# Fitting a helical minibinder to an ABM domain

A site that mixes greasy side chains with charges and exposed backbone poses a chemical problem: a binder must cover the nonpolar surface while finding partners for the polar groups it strips of water. The target here, a bacterial ABM domain-containing protein, presented such a site across helices, strands and a loop. All structures and binding effects described here were computed, and none was measured.

Target sequence: MAATYLNNVRVRCKEGCEDKFIAETKQWVNPEGMLDAYWAKTGERSYCFVGLWESEEKLVAARPVMIEHLNRVREFFEELSPDLGVTDPVSGSVVTHKA

Starting binder sequence: MTVKEYADQVHDALHWYMSGPERSFKLQKKSIKEMVEELEEKAGKNKEKKKIAKKLKKAVKGDRKARKKFLKELMEIVNQ

Modelled complex:
Amino acid sequence: MAATYLNNVRVRCKEGCEDKFIAETKQWVNPEGMLDAYWAKTGERSYCFVGLWESEEKLVAARPVMIEHLNRVREFFEELSPDLGVTDPVSGSVVTHKA
Amino acid sequence: MTVKEYADQVHDALHWYMSGPERSFKLQKKSIKEMVEELEEKAGKNKEKKKIAKKLKKAVKGDRKARKKFLKELMEIVNQ
């Protein structure tokens, strides 16, 4: 099934917290409608999450459990900027898909 | 948790609900109400946290500009 919606979150771990953060990500279980979930290292202590979803409605339904997970791991993150706090989240409809 | 930590949690919760288009925010109305109630409960008896929770409740009923202004106010508390 091709994704119709996605979300992305950028974070930066505090010094010494990367292994603990990565261990937490390995325990994640995709909520209903999340087709794929990736964490990629994008720079020094910097990571990018991508979640691929069946639909916007499935992401909406999962928002509380995703925020609960954020609250468990936020201690591992440092502030990205004075304007962003510890995460930089975006989400939106897939406009093109190539497989 | 401290007032700064509370403001940080309120900020990120609201920001995540606003991470997509405005239409998406409106679709989350029930879930947003539950988020506000949970954060009101977490405020407990602390006056500063209760003031933040009251402003959150008002902001989620406002337009995108009002919510962005509130997010900025939260980051000022976090970074004081």

In the starting model, the binder's first helix laid Trp16 against target Val9, Met66, Ile67, Leu70, Thr87 and Pro89. The following loop met target Ser91, helix 2 faced Glu56 and Arg63, and helix 4 reached the loop around Pro82. Each step edited the best design so far, called the template, and was judged against it.

## The first helix, its loop and the Arg63 surface

Step 1 changed binder histidine 15 to arginine and glutamine 28 to glutamate. His15, in helix 1, had rested on target Pro89; Gln28, in helix 2, had touched Val60 and hydrogen-bonded to Arg63. The pair was predicted to destabilize binding, so the starting design remained the template. Arg15 formed a salt bridge with target Asp88, and Glu28 another with Arg63. These contacts did not explain the loss, although salt bridges often fail to repay the cost of removing water from their charges.

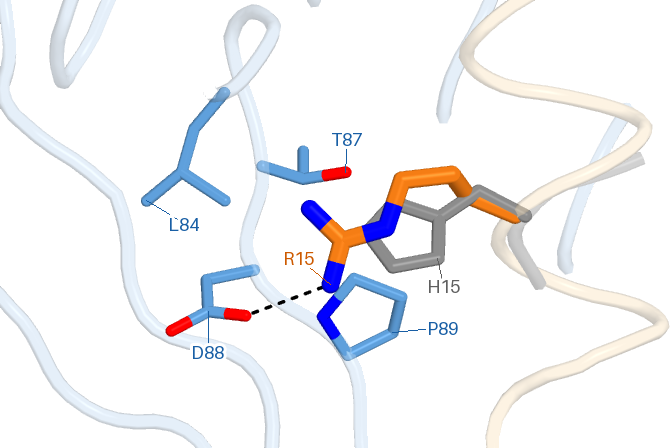
Histidine 15 to arginine near target Asp88 and Pro89, with the old side chain gray, the new one orange and target residues blue. Here and below, any dashes link polar atoms that lie close in one sampled model; the text counts only contacts that most of the models share.

Step 2 changed histidine 15 to glutamine and alanine 66 to serine. His15 had lain against target Pro89, while binder Ala66, in helix 4, had no lasting contact. Predicted binding was roughly preserved, and the template stood. Gln15 still covered Pro89 and Ser66 found no partner, suggesting that this contact did not require a ring.

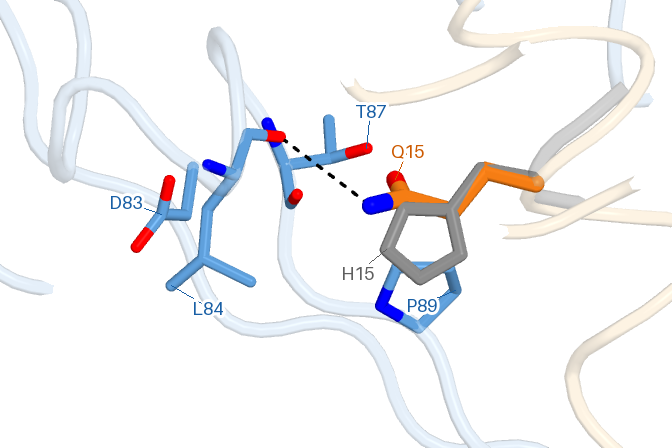
Histidine 15 to glutamine beside target Leu84, Thr87 and Pro89.

Step 3 changed histidine 11 to asparagine and aspartate 12 to leucine, both in helix 1. His11 had grazed target Asp83, Leu84 and Gly85; Asp12 had touched Leu70 and formed a salt bridge with Arg74. Predicted affinity went down. Asn11 made no lasting contact, and Leu12 kept only Leu70. Losing the charge pair probably hurt, though the edit at 11 may have contributed.

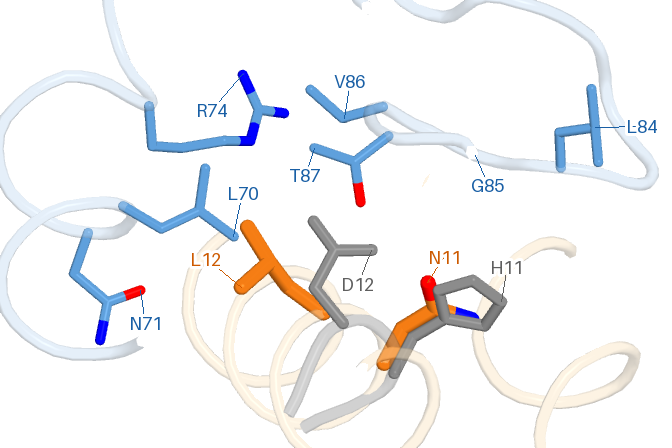
Aspartate 12 to leucine and histidine 11 to asparagine near target Leu70, Arg74 and Gly85.

Step 4 changed glycine 20 to aspartate and glutamine 28 to asparagine. Gly20, in the loop, had bonded through its backbone to target Ser91, and Gln28 had engaged Val60 and Arg63. The edits made modelled binding weaker. Asp20 reached Arg63 and Ser91, but Asn28 retained only Val60, and binder Trp16 lost its backbone bond to Arg63. The larger residue at 20 may have disturbed a loop suited to glycine.

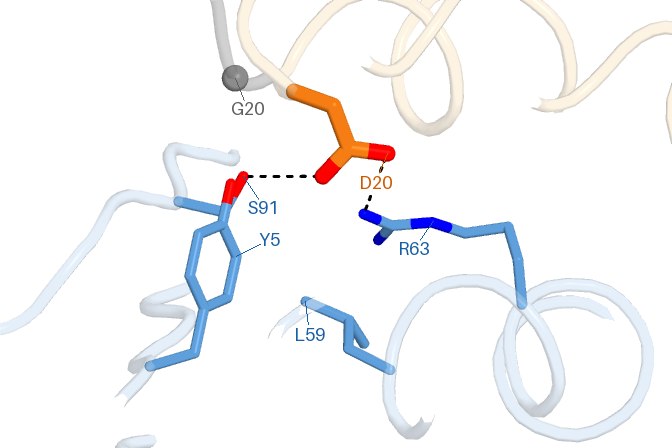
Glycine 20 to aspartate near target Arg63 and Ser91.

Step 5 changed tryptophan 16 to phenylalanine, again with glutamine 28 to asparagine. Trp16 had filled the nonpolar patch and hydrogen-bonded to target Thr87, while Gln28 had met Val60 and Arg63. The computed effect on binding was destabilizing. Phe16 no longer reached Val9, Leu70 or Thr87, and Asn28 again touched only Val60. A smaller ring without the indole NH plausibly fitted less well, but the two edits were not separated.

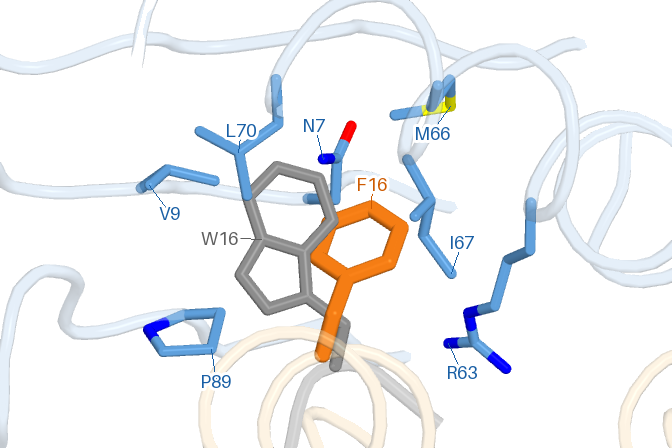
Tryptophan 16 to phenylalanine among target Val9, Met66, Ile67, Leu70 and Pro89.

Step 6 changed histidine 11 to tyrosine and aspartate 12 to glutamate. His11 had skimmed the target loop at Gly85, and Asp12 had met Leu70 and Arg74. Binding was predicted to be preserved, leaving the template in place. Tyr11 lay on Gly85 and bonded to the Asp83 backbone. Glu12 lost the salt bridge but hydrogen-bonded to Thr87 and the Val86 backbone, so gains and losses may have cancelled.

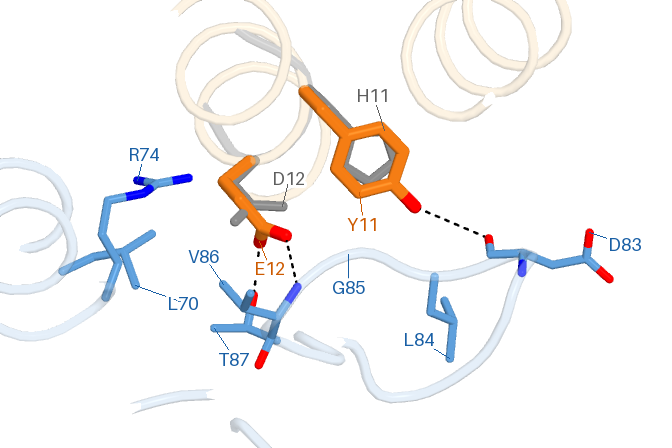
Aspartate 12 to glutamate and histidine 11 to tyrosine near target Arg74, Asp83, Val86 and Thr87.

## The Pro82 loop and the flanking polar contacts

Step 7 changed only methionine 75 to asparagine, in helix 4, where the methionine had leaned on target Pro82 and Gly85. Predicted affinity stayed about flat, and the edit was not kept. Asn75 hydrogen-bonded to the backbone of Pro82 and Asp83, apparently an even trade of packing for polar contact.

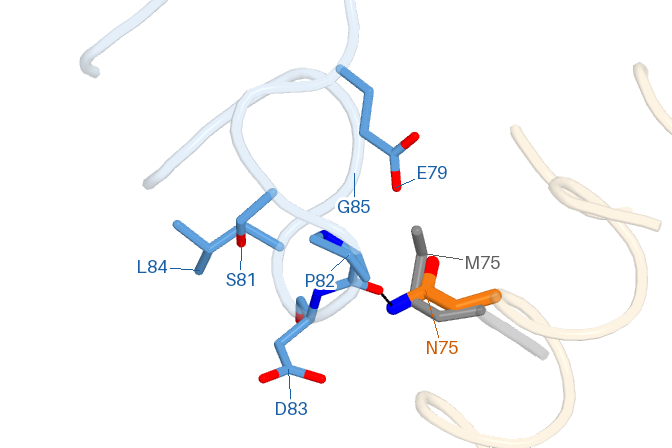
Methionine 75 to asparagine beside target Pro82, Asp83 and Gly85.

Step 8 changed glutamine 9 to phenylalanine and methionine 75 to lysine. Gln9, in helix 1, had touched target Arg74, and Met75 had covered Pro82 and Gly85. Together they made expected binding weaker. Phe9 lay against Asn71 instead, Lys75 only brushed the loop, and binder Asn79 lost its bond to target Glu79. Lysine perhaps replaced neither methionine's packing nor asparagine's hydrogen bonds, though Phe9 could also have been responsible.

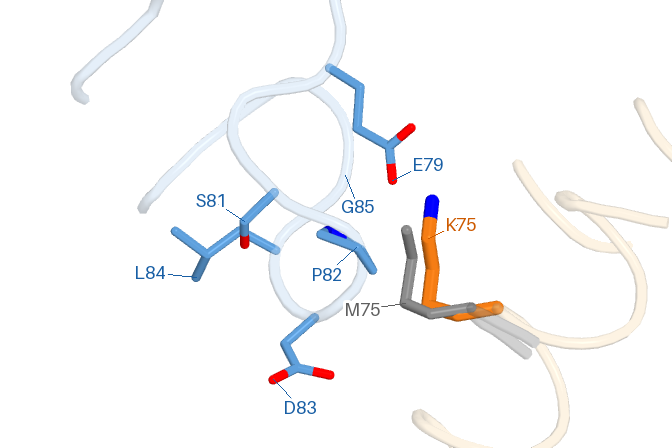
Methionine 75 to lysine near target Glu79, Pro82 and Gly85.

Step 9 changed aspartate 12 to lysine and serine 19 to aspartate. Asp12 had paired with target Arg74; Ser19, in the loop, had touched Pro89 and Val90 and bonded to Ser91 through both backbone and side chain. The prediction was severely destabilizing for binding. No reliable bound arrangement emerged, so new contacts could not be read. Repulsion between Lys12 and Arg74 and a charge forced against the strand were both plausible causes.

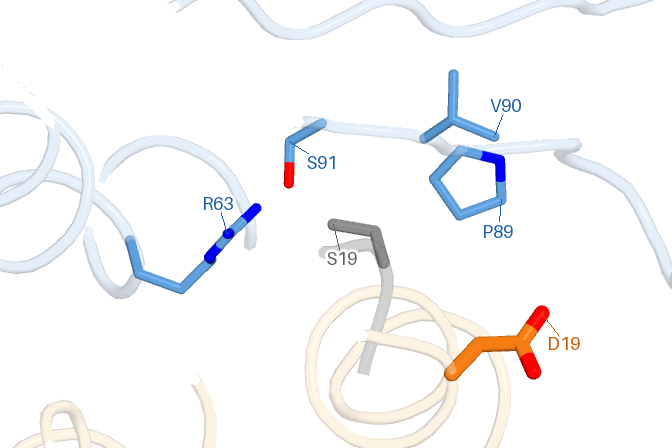
Serine 19 to aspartate, overlaid on the template's pose, near target Arg63, Pro89, Val90 and Ser91.

Step 10 changed arginine 23 to asparagine and asparagine 79 to phenylalanine. Arg23, in helix 2, had formed a salt bridge with target Glu56, and Asn79, in helix 4, a hydrogen bond with target Glu79. Modelled binding was essentially preserved, and neither edit was adopted. Asn23 had no lasting partner, while Phe79 lay on Glu79, Ser81 and Pro82. Either the salt bridge mattered little or the new packing offset its loss.

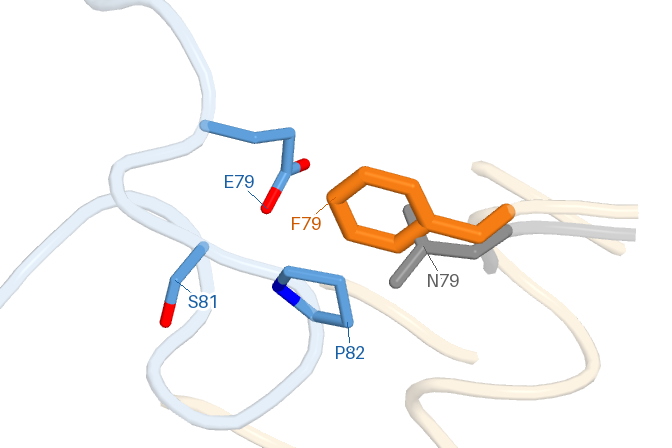
Asparagine 79 to phenylalanine against target Glu79, Ser81 and Pro82.

Step 11 changed histidine 11 to alanine and glutamine 28 to leucine. His11 had lightly touched the target loop at Leu84, and Gln28 had contacted Val60 and Arg63. Predicted affinity fell sharply. The binder could not be placed with confidence, leaving no contacts to explain the fall or assign it to either edit.

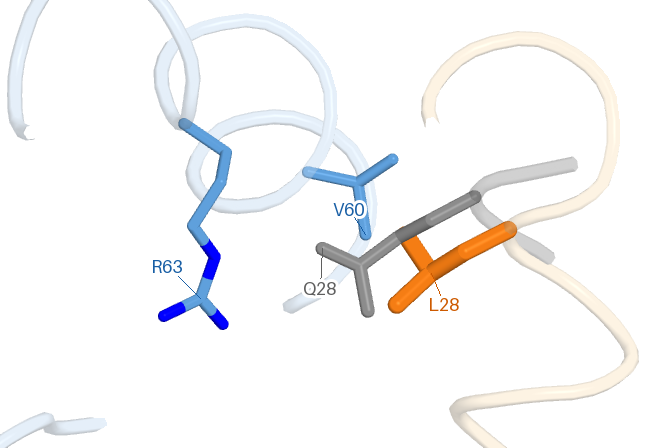
Glutamine 28 to leucine near target Val60 and Arg63.

## The Arg74 and Glu56 ends of the site

Step 12 changed aspartate 8 to glutamate and leucine 27 to alanine. Asp8, in helix 1, had held target Arg74 by a salt bridge and a backbone hydrogen bond; Leu27, in helix 2, had grazed Glu56 and Val60. The edits made predicted binding stronger, and this design became the template. Glu8 merely rested on Arg74, and Ala27 made no lasting contact. Elsewhere, binder His15 gained target Leu84 and Ser19 bonded to Arg63, so the benefit may have come from a subtle reseating.

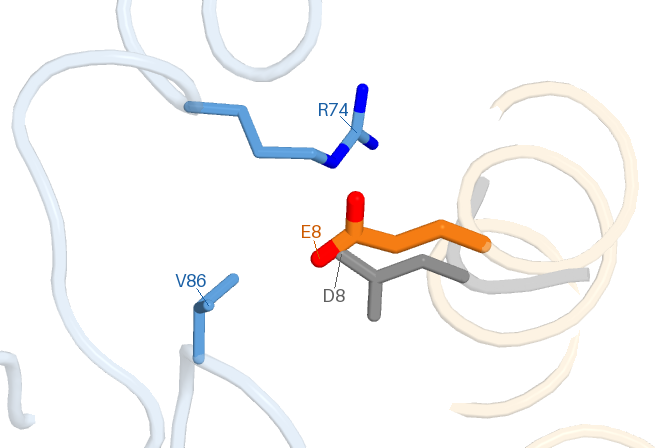
Aspartate 8 to glutamate beside target Arg74 and Val86.

Step 13 changed only serine 24 to glutamate, in helix 2, where the serine had hydrogen-bonded to target Glu56. The edit was predicted to stabilize binding and joined the template. Glu24 formed a salt bridge with Arg63 and hydrogen bonds with Tyr5 and Ser91. Its longer reach into this cluster of donors apparently outweighed the nearby negative charge of Glu56.

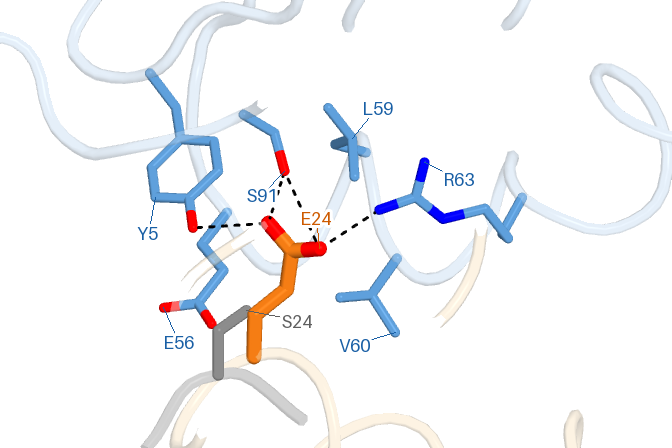
Serine 24 to glutamate among target Tyr5, Glu56, Arg63 and Ser91.

Step 14 changed glutamate 8 back to aspartate. In this template, Glu8 had only skimmed target Arg74 and Val86. Computed binding was impaired, so Glu8 stayed. Asp8 restored both the salt bridge and the backbone bond to Arg74. This isolated edit showed that glutamate was preferred here, for reasons the contacts did not reveal.

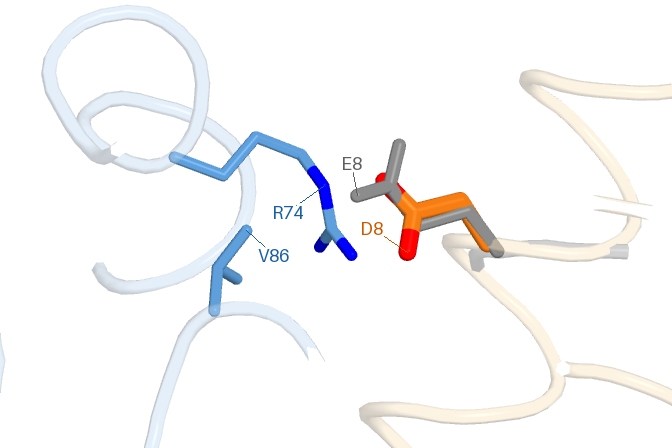
Glutamate 8 to aspartate beside target Arg74 and Val86.

Step 15 changed arginine 23 to glutamine and glutamine 28 to serine. Arg23 had paired with target Glu56, and Gln28 had met Val60 and Arg63. Predicted affinity went up, and both edits entered the template. Gln23 just brushed Glu56, as Ser28 did Val60. With Glu24 now engaging Arg63, the older polar contacts may have become dispensable, but neither edit could be credited alone.

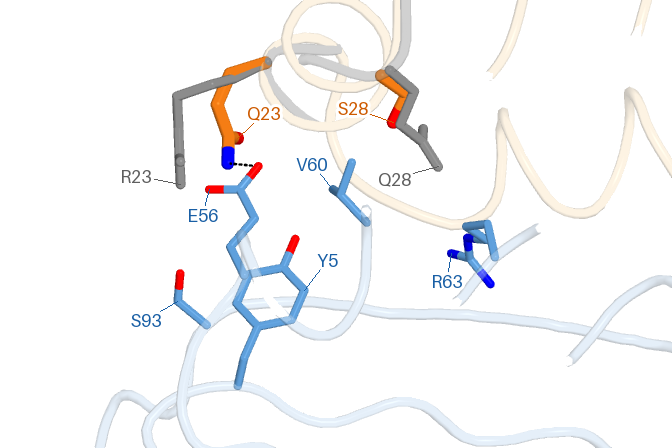
Glutamine 28 to serine and arginine 23 to glutamine near target Glu56, Val60 and Arg63.

Step 16 changed glutamine 23 to glutamate and serine 28 to glycine, residues that had only grazed target Glu56 and Val60, respectively. The edits made modelled binding little different, and the template was retained. Glu23 sat near the like charge of Glu56, while Gly28 stayed in light contact with Val60. Water probably screened the repulsion at this edge.

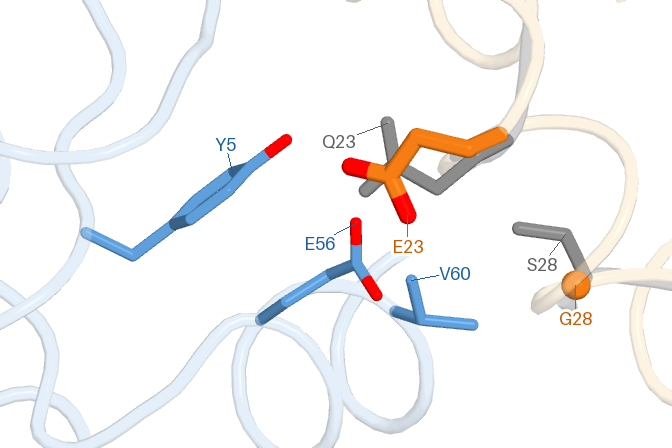
Glutamine 23 to glutamate and serine 28 to glycine near target Glu56 and Val60.

Step 17 changed glutamine 23 to asparagine and asparagine 79 to valine. Gln23 had brushed target Glu56, and Asn79 had bonded to target Glu79. The expected effect on binding was destabilizing. Both new residues made only glancing contact with those partners. Valine may have surrendered the hydrogen bond without supplying phenylalanine's broad packing, although Asn23 was not ruled out.

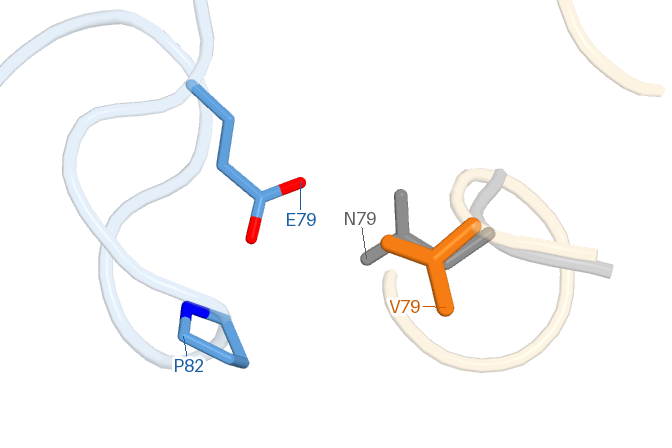
Asparagine 79 to valine near target Glu79 and Pro82.

Step 18 changed histidine 11 to serine and glutamine 23 to methionine. His11 had lightly touched target Leu84 and Gly85, and Gln23 had done the same at Glu56. Predicted binding was greatly impaired. Met23 still grazed Glu56, but Ser11 had no lasting contact, binder His15 lost its hold on Leu84, and Glu8 left Arg74. Every variant with a smaller residue at 11 had fared worse, whereas tyrosine was tolerated. A ring there may have supported its neighbors, though position 11 was never edited alone.

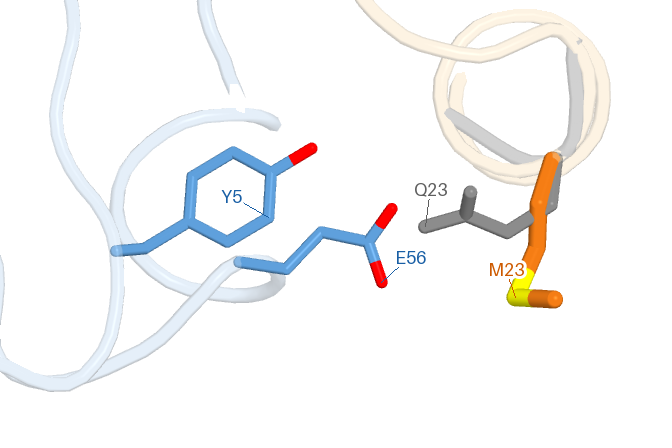
Glutamine 23 to methionine near target Tyr5 and Glu56.

## The whole interface

The best design was that of step 15, carrying Glu8, Gln23, Glu24, Ala27 and Ser28. Its modelled interface was confident, and its predicted binding was far better than that of the start.

Final binder sequence: MTVKEYAEQVHDALHWYMSGPEQEFKASKKSIKEMVEELEEKAGKNKEKKKIAKKLKKAVKGDRKARKKFLKELMEIVNQ

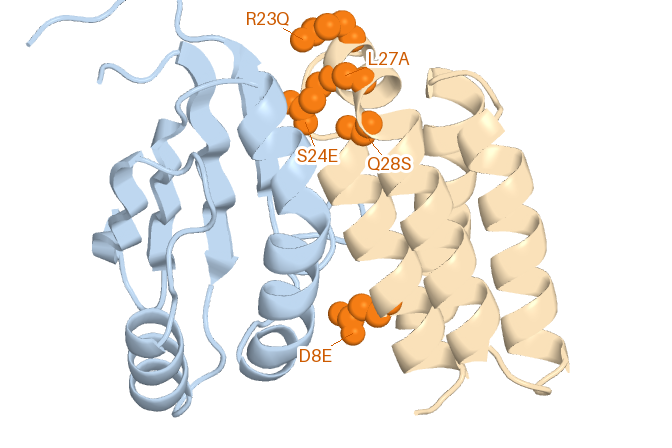
The final complex, with the target pale blue, the binder pale orange and side chains that differ from the start as orange spheres.

The predictions favored a nonpolar center ringed by well-placed polar groups. Binder Trp16 covered the patch around target Leu70 and Pro89, flanked by Ala13, His15 and Tyr17, while the small Ser19 and Gly20 met the strand at Ser91. An acid at binder position 12 suited target Arg74. Single edits gave the firmest support to glutamate at 24, joining target Tyr5, Arg63 and Ser91, and to glutamate over aspartate at 8. Paired edits suggested a ring at 11, glutamine at 23 and small residues at 27 and 28. Position 75 accepted either packing or hydrogen bonding against the target loop.

The changes to avoid, all inferred from paired edits, were shrinking binder position 11 or 16, removing the acid at 12, and placing aspartate at 19 or 20. An added salt bridge was not in itself a sign of better predicted binding.